# Mutations of a minibinder against an Abiotrophia acetyltransferase

The binder covered a surface of an Abiotrophia GNAT-family acetyltransferase formed by helix, strands and neighbouring loops, where acidic side chains lay among aromatic ones. All structures and binding outcomes described here were computed, and none was measured in an assay.

Target sequence: MTITFREITSDNYSQVLNLKITPEQEAAKFVSPVVRSLADAWFYREEGITYPKAIYSDEDLVGFIMYELDPEEQHVFVWRFLIDQAFQGRGYGRQTIEAVVEMAKQQTQMTKVVADYVDGNEPMKKILLGLGFEETGFDQAINEHIMVYQL

Starting binder sequence: SELTPEEKEKVLEMAYNTAKRRERRARKQDISPDNPLVRATMFEEMRRKAKRLFPGKAEEAYELIIEKYR

Predicted complex (target, then binder):
């Protein structure tokens, strides 16, 4: 099984919009709905650094990711990321972050990958620590731990 | 110690990019960019970048930022 990031097209648009996290995750506000992420991607489109993508495991649509390729900060930033509730607990979340790190290694100007998680999101914390991300701070305004992988 | 017109443009460009990034981070959690903690974090970051990018002119650069974004 190989994780790939694909464009959102007429063939997968409705399916991508229908991706769901668990009710507990929604209540904790660990990640925004896909429609909100797409609205944000459209809103910030003139900056040219925001990339909404569908996550596939082989030919299965399993999730959504939105990342930034930020040349000023020299980082790849995972803005939003979710795995559909039907596919959770299968290692896709870990594999997705691994794929982001590998993509970032191909970026000539990037020095790090940044991923944040909402305080209390233990599954995301475990993934990031297990992949060698280190906590560098906490953003009190948004209640998120700032995690960095140096490239 | 005086910023050239080119340096002023670079200060304002850095400040603009920083402000937009902080706005995106606040919206991650549906928090207004006018939130005092968001604004304080934004200005702290701008001051830090001004000191790093314009050594010897950091106070003038920061005064320009404050005038623009206060």

The 70-residue binder met the target mainly through its first helix and the following loop. Each trial mutated the current lead, initially the starting design, and was compared with it. Mutated residues always belong to the binder, and their named partners to the target.

## Arg25 to Trp

Arg25, in the first helix, formed a salt bridge with target Glu68 and lay against Phe77. With Trp there, predicted binding weakened sharply. No reliable binding arrangement emerged. An indole might suit Phe77, but it is bulky and cannot pair with a carboxylate as arginine does.

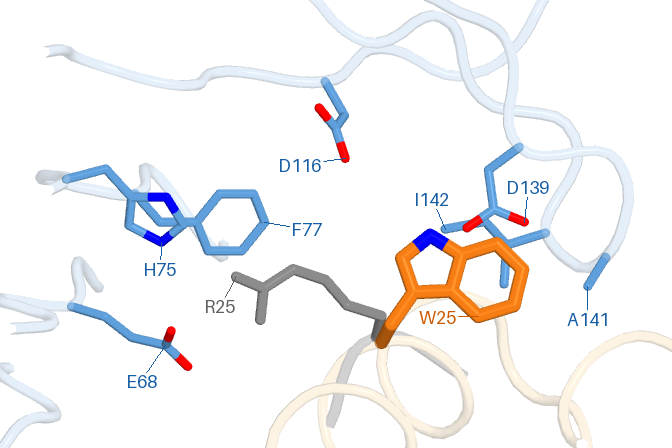
Arg25 to Trp, overlaid on the earlier pose near Glu68 and Phe77, with the old side chain gray, the new one orange and target residues blue. Dashes in these pictures mark polar contacts in a single prediction; only those that persist from model to model count as bonds in the text.

## Lys20 to Gln

Lys20, also in the first helix, rested against target Tyr44 and Glu47. The change to Gln was a probable impairment, and a large one. The complex could not be modelled with confidence. Shortening the side chain and removing its charge plausibly spoiled the fit beside Glu47.

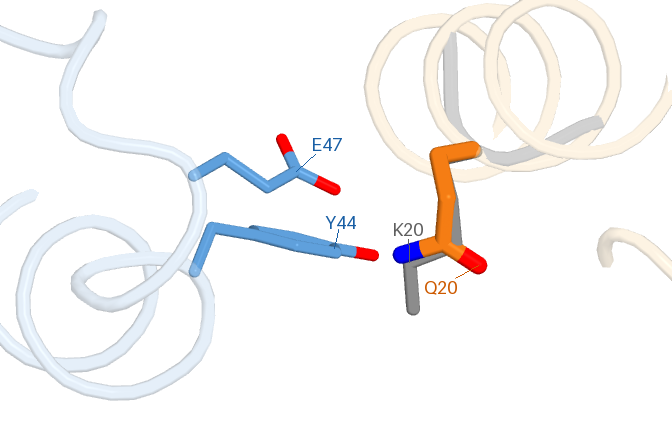
Lys20 to Gln, overlaid on the earlier pose beside target Tyr44 and Glu47.

## Arg27 to Glu

Arg27, late in the first helix, lay against and hydrogen-bonded to target Tyr44, while its backbone bonded to Arg36 and Arg80. Predicted affinity following mutation to Glu fell steeply. The variant's placement was uncertain. A new carboxylate may have been unwelcome on this largely acidic surface.

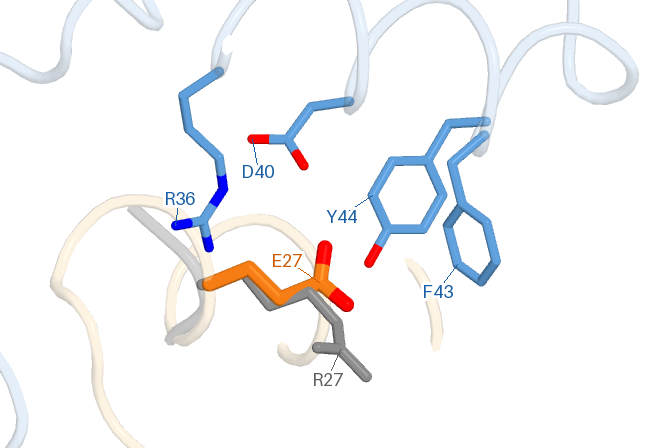
Arg27 to Glu, overlaid on the earlier pose near target Arg36, Asp40 and Tyr44.

## Val38 to Ile

Val38, in the second helix, only grazed target Ala141. With Ile, modelled binding weakened. No dependable pose was found, and so marginal a contact does little to explain the loss.

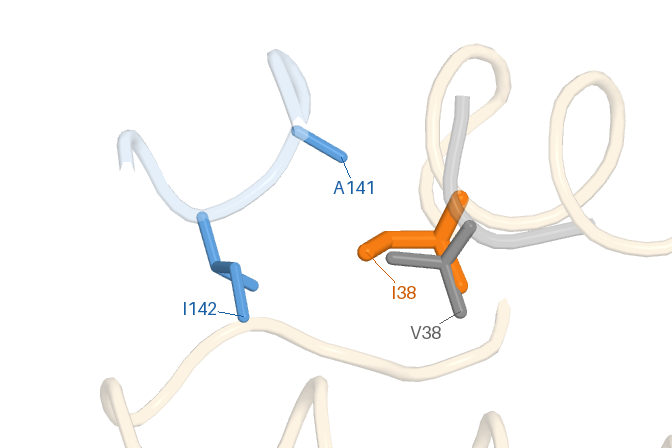
Val38 to Ile, near target Ala141 and Ile142.

## Arg25 to Lys

This trial replaced the arginine bridging to target Glu68 and touching Phe77 with Lys. The probable effect was a severe impairment. The binder's position was left unresolved, so charge alone apparently did not suffice. Arginine's longer reach and flat guanidinium may let it engage both the acid and the ring.

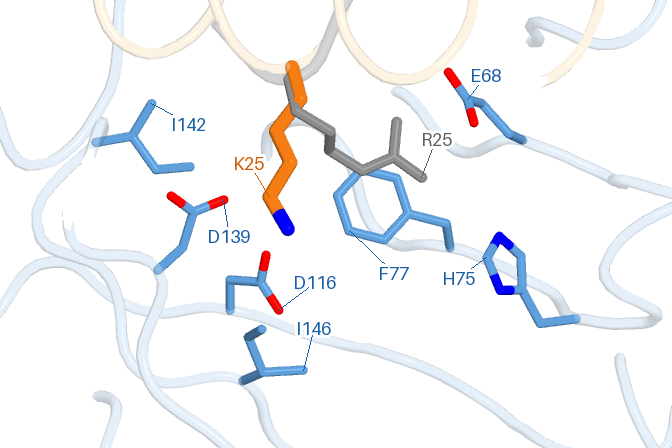
Arg25 to Lys, overlaid on the earlier pose near target Glu68 and Phe77.

## Gln29 to Phe

Gln29, ending the first helix, touched target Ile142 and hydrogen-bonded to Glu144. Following mutation to Phe, computed affinity dropped sharply. No convincing complex resulted. A phenyl ring cannot replace the amide's hydrogen bond and may also have crowded the site.

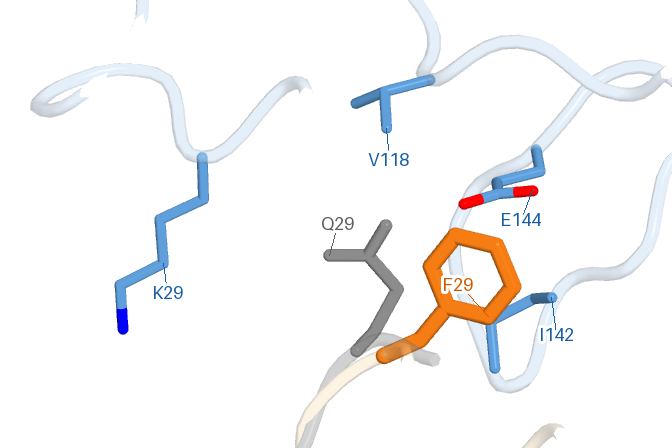
Gln29 to Phe, overlaid on the earlier pose near target Ile142 and Glu144.

## Glu23 to Ala, Arg24 to Glu, Asp30 to Gly and Ile31 to Pro

Glu23 touched target Tyr44, while Arg24 lay against Tyr44, Glu68 and Trp79 and formed salt bridges with Glu47 and Glu68. In the loop, Asp30 paired with target Arg36 and Ile31 touched Ile142. With all four mutated, predicted binding weakened greatly. The pose was indeterminate. Placing Glu24 between acids was a likely contributor, though no mutation was isolated.

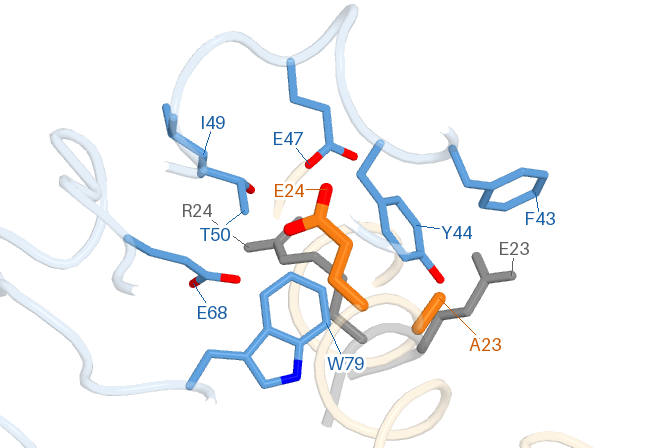
Arg24 to Glu and Glu23 to Ala, overlaid on the earlier pose near target Tyr44, Glu47, Glu68 and Trp79.

## Arg25 to Val, Gln29 to Asp, Glu45 to Arg and Lys49 to Gln

Arg25 engaged target Glu68 and Phe77, and Gln29 engaged Ile142 and Glu144. In the second helix, Glu45 sat near the like-charged target Glu73, with which Lys49 formed a salt bridge. The set was a probable impairment of large size. No pose was well supported. Arg45 might have suited Glu73, but the other changes removed salt-bridging groups and put an acid beside Glu144.

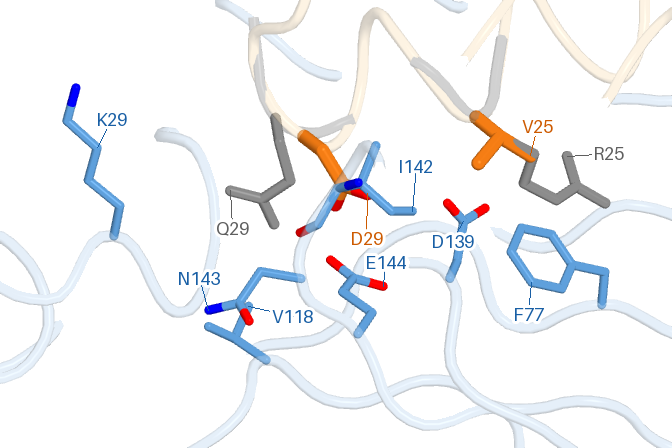
Arg25 to Val and Gln29 to Asp, overlaid on the earlier pose near target Phe77, Ile142 and Glu144.

## Lys20 to Tyr

Here the lysine against target Tyr44 and Glu47 became Tyr. Predicted affinity decreased, though less than with Gln. The binding mode remained uncertain. Both replacements lacked positive charge, and the ring may have compensated partly through contact with Tyr44.

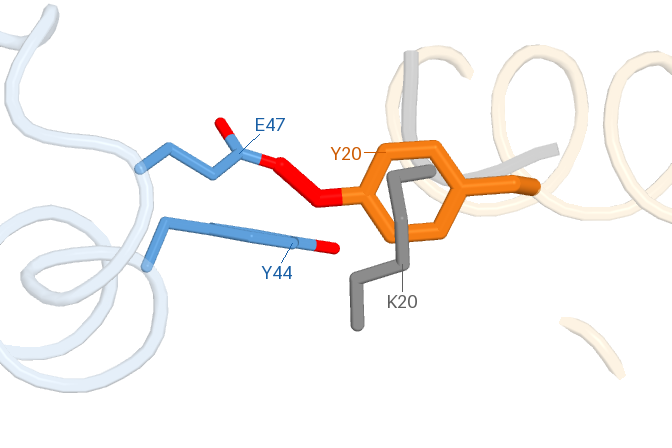
Lys20 to Tyr, beside target Tyr44 and Glu47.

## Arg24 to Ile

Arg24 linked target Glu47 and Glu68 while lying against Tyr44 and Trp79. With Ile alone substituted, modelled binding weakened drastically. The binder had no trustworthy placement. A short, branched hydrocarbon presumably left both acids without their partner.

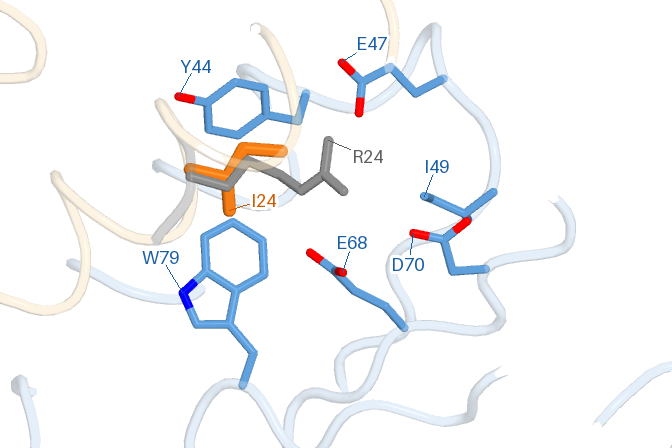
Arg24 to Ile, overlaid on the earlier pose among target Tyr44, Glu47, Glu68 and Trp79.

## Arg22 to Leu, Arg25 to Asn, Asp30 to Glu and Lys49 to Met

These residues formed salt bridges with target Asp139, Glu68, Arg36 and Glu73, respectively. Together the mutations were a probable major impairment. No settled pose emerged. The loss of positive charges facing target acids offered a likely explanation, although individual effects could not be separated.

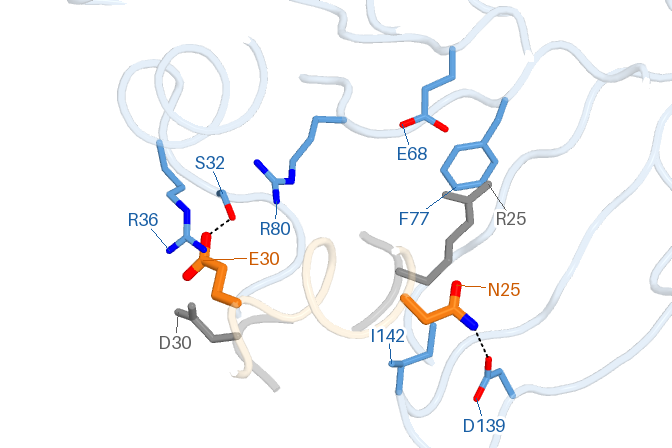
Arg25 to Asn and Asp30 to Glu, near target Arg36, Glu68 and Phe77.

## Arg21 to Phe

Arg21, in the first helix, lay against target Glu73 and formed a salt bridge with it. Computed affinity following mutation to Phe decreased greatly. The interface could not be reliably defined. A nonpolar ring was probably a poor partner for this acidic loop.

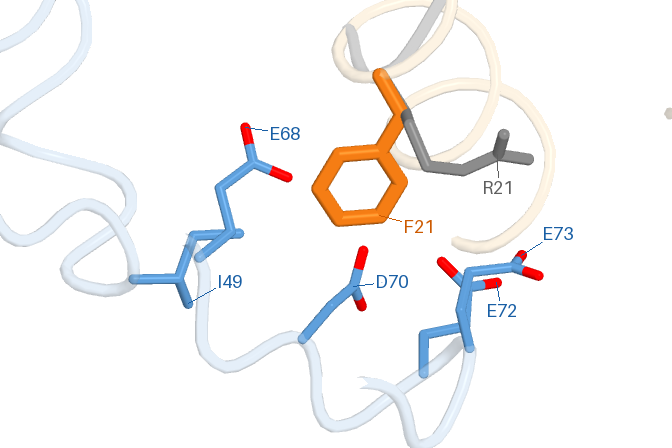
Arg21 to Phe, overlaid on the earlier pose near target Asp70, Glu72 and Glu73.

## Lys8 to Arg

Lys8, early in the first helix, had no persistent contact with the target. With Arg, predicted binding improved, and the variant became the current lead. Arg8 made no lasting contact either, so the interface did not explain the gain.

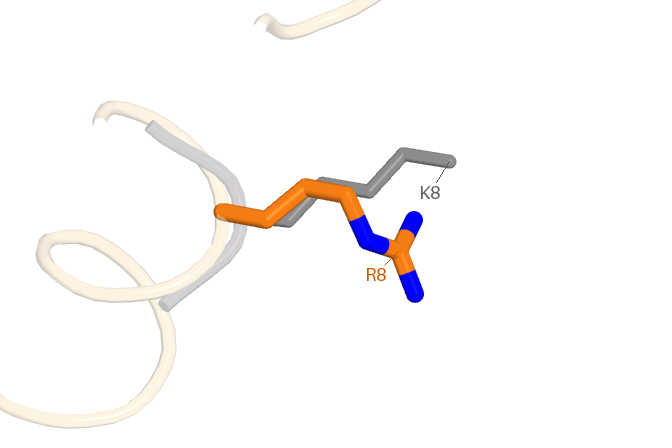
Lys8 to Arg, with no target residue close enough to be drawn.

## Arg25 to Asn

The arginine engaging target Glu68 and Phe77 was now changed to Asn on its own. The probable result was a large impairment. No credible pose was obtained. Short and neutral, Asn likely could not reproduce either interaction.

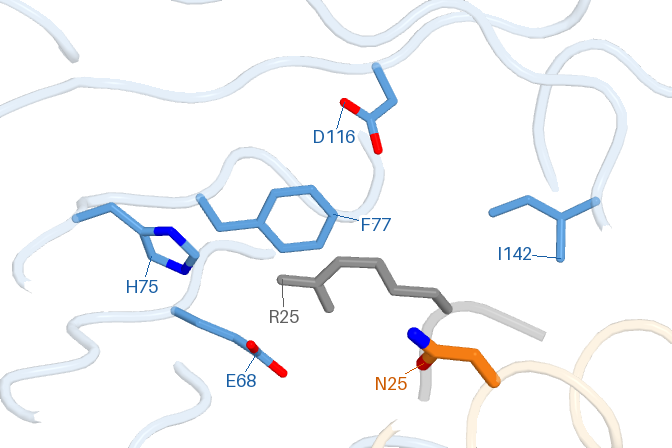
Arg25 to Asn, near target Glu68 and Phe77.

## Ile31 to Val

Ile31, in the loop after the first helix, rested on target Ile142. Predicted affinity following mutation to Val increased, and this variant became the current lead. Val31 preserved the contact, and binder Lys28 now also touched Ile142. The smaller side chain may have let the loop settle more closely.

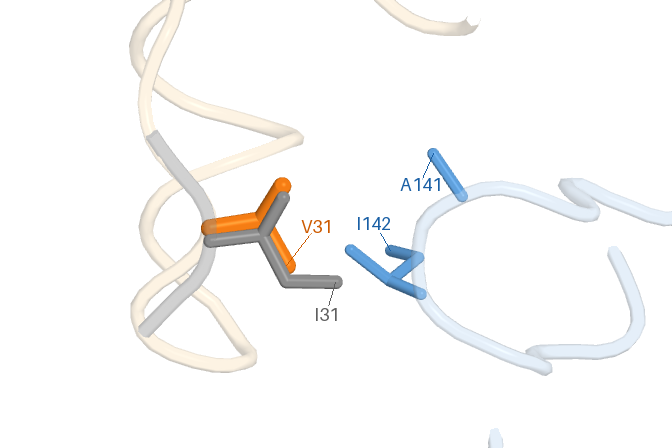
Ile31 to Val, beside target Ala141 and Ile142.

## Asn17 to Ile, Lys20 to Arg, Arg25 to Leu and Glu45 to Phe

Asn17 touched target Glu72, Lys20 touched Tyr44 and Glu47, Arg25 engaged Glu68 and Phe77, and Glu45 lay near Glu73. With these four mutations, modelled binding weakened severely.

Ile17 still touched Glu72, Arg20 kept Tyr44 and formed a salt bridge with Glu47, and Phe45 made no stable contact. Leu25 retained Phe77 but lost Glu68. Elsewhere, binder Arg21 lost its bridge to Glu73, Glu23 its hydrogen bond to Tyr44, and Lys28 its contact with Ile142. Losing Arg25 was a plausible cause, given the single mutations there, but was not isolated here.

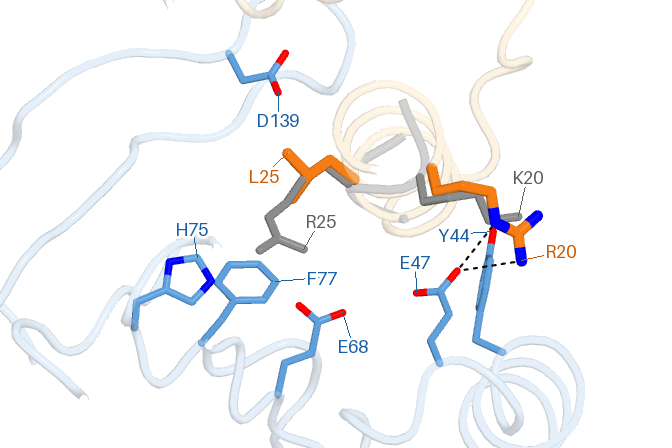
Arg25 to Leu and Lys20 to Arg, near target Tyr44, Glu47, Glu68 and Phe77.

## Met14 to Phe, Arg27 to Gly, Phe43 to Leu and Ile66 to Leu

Met14, Phe43 and Ile66, in the first, second and third helices respectively, had no lasting target contacts. Arg27 engaged target Tyr44 and bonded through its backbone to Arg36 and Arg80, but its charge lay close to that of Arg36. The combination was a probable improvement and became the current lead.

Phe14 brushed Glu72, and neither leucine made steady contact. Gly27 kept only the backbone bond to Arg36, and binder Lys28 left Phe77. Relief of repulsion may have helped, though no single mutation could be credited. The arginine side chain was dispensable in this context, suggesting that the earlier Glu27 suffered from what it introduced.

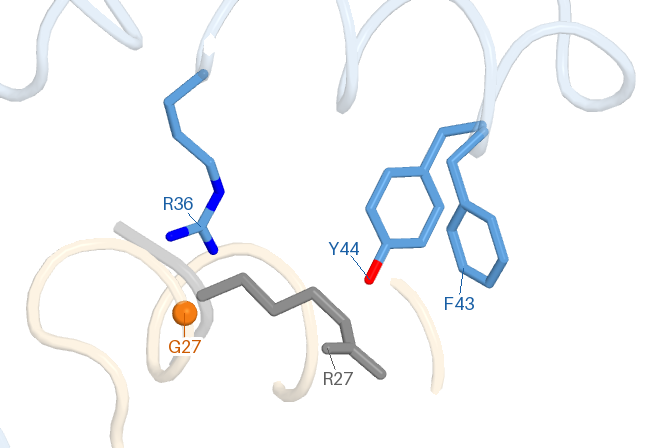
Arg27 to Gly, near target Arg36, Phe43 and Tyr44.

## Gln29 to Trp

In the current lead, Gln29 touched target Ile142 and hydrogen-bonded to Glu144 and the backbone of target Lys29. Following mutation to Trp, predicted affinity fell sharply. No pose could be assigned with confidence. As with Phe, a large ring probably could not fit where the slender amide made its bonds.

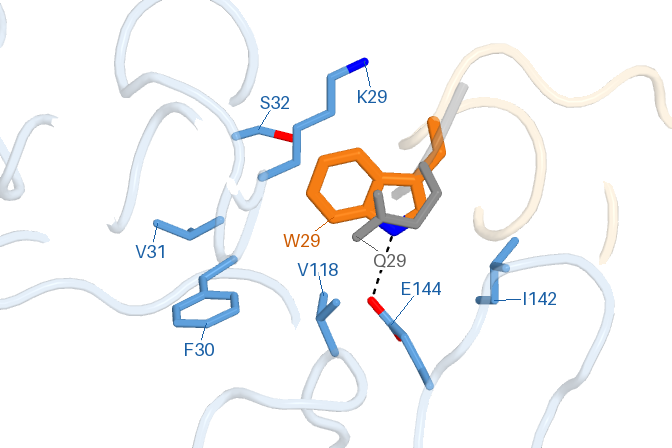
Gln29 to Trp, near target Lys29, Ile142 and Glu144.

## The final design and the target's preferences

The best design carried Lys8 to Arg, Met14 to Phe, Arg27 to Gly, Ile31 to Val, Phe43 to Leu and Ile66 to Leu. It was predicted to bind far better than the starting design, with a confidently modelled interface.

Final binder sequence: SELTPEEREKVLEFAYNTAKRRERRAGKQDVSPDNPLVRATMLEEMRRKAKRLFPGKAEEAYELILEKYR

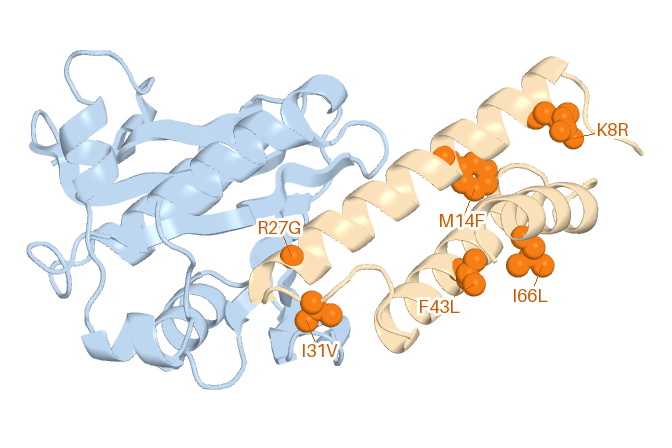
The final complex, with the target pale blue, the binder pale orange and side chains differing from the start as orange spheres.

The predictions favored long, basic side chains along the binder's first helix: Lys20 beside target Tyr44 and Glu47, Arg21 against Glu73, Arg24 between Glu47 and Glu68, and Arg25 against Glu68 and Phe77. At position 25, even lysine was no substitute. Salt bridges from binder Arg22, Lys28, Asp30 and Lys49 to target Asp139, Glu144, Arg36 and Glu73, respectively, persisted but were not tested singly.

Around target Ile142, the predictions favored a hydrogen-bonding Gln29 and a small hydrophobic Val31, while position 27 could serve through its backbone alone. They disfavored neutralizing the tested basic residues facing target acids, placing Glu at 27, enlarging Val38 to Ile, and introducing aromatic rings at 20, 21, 25 or 29.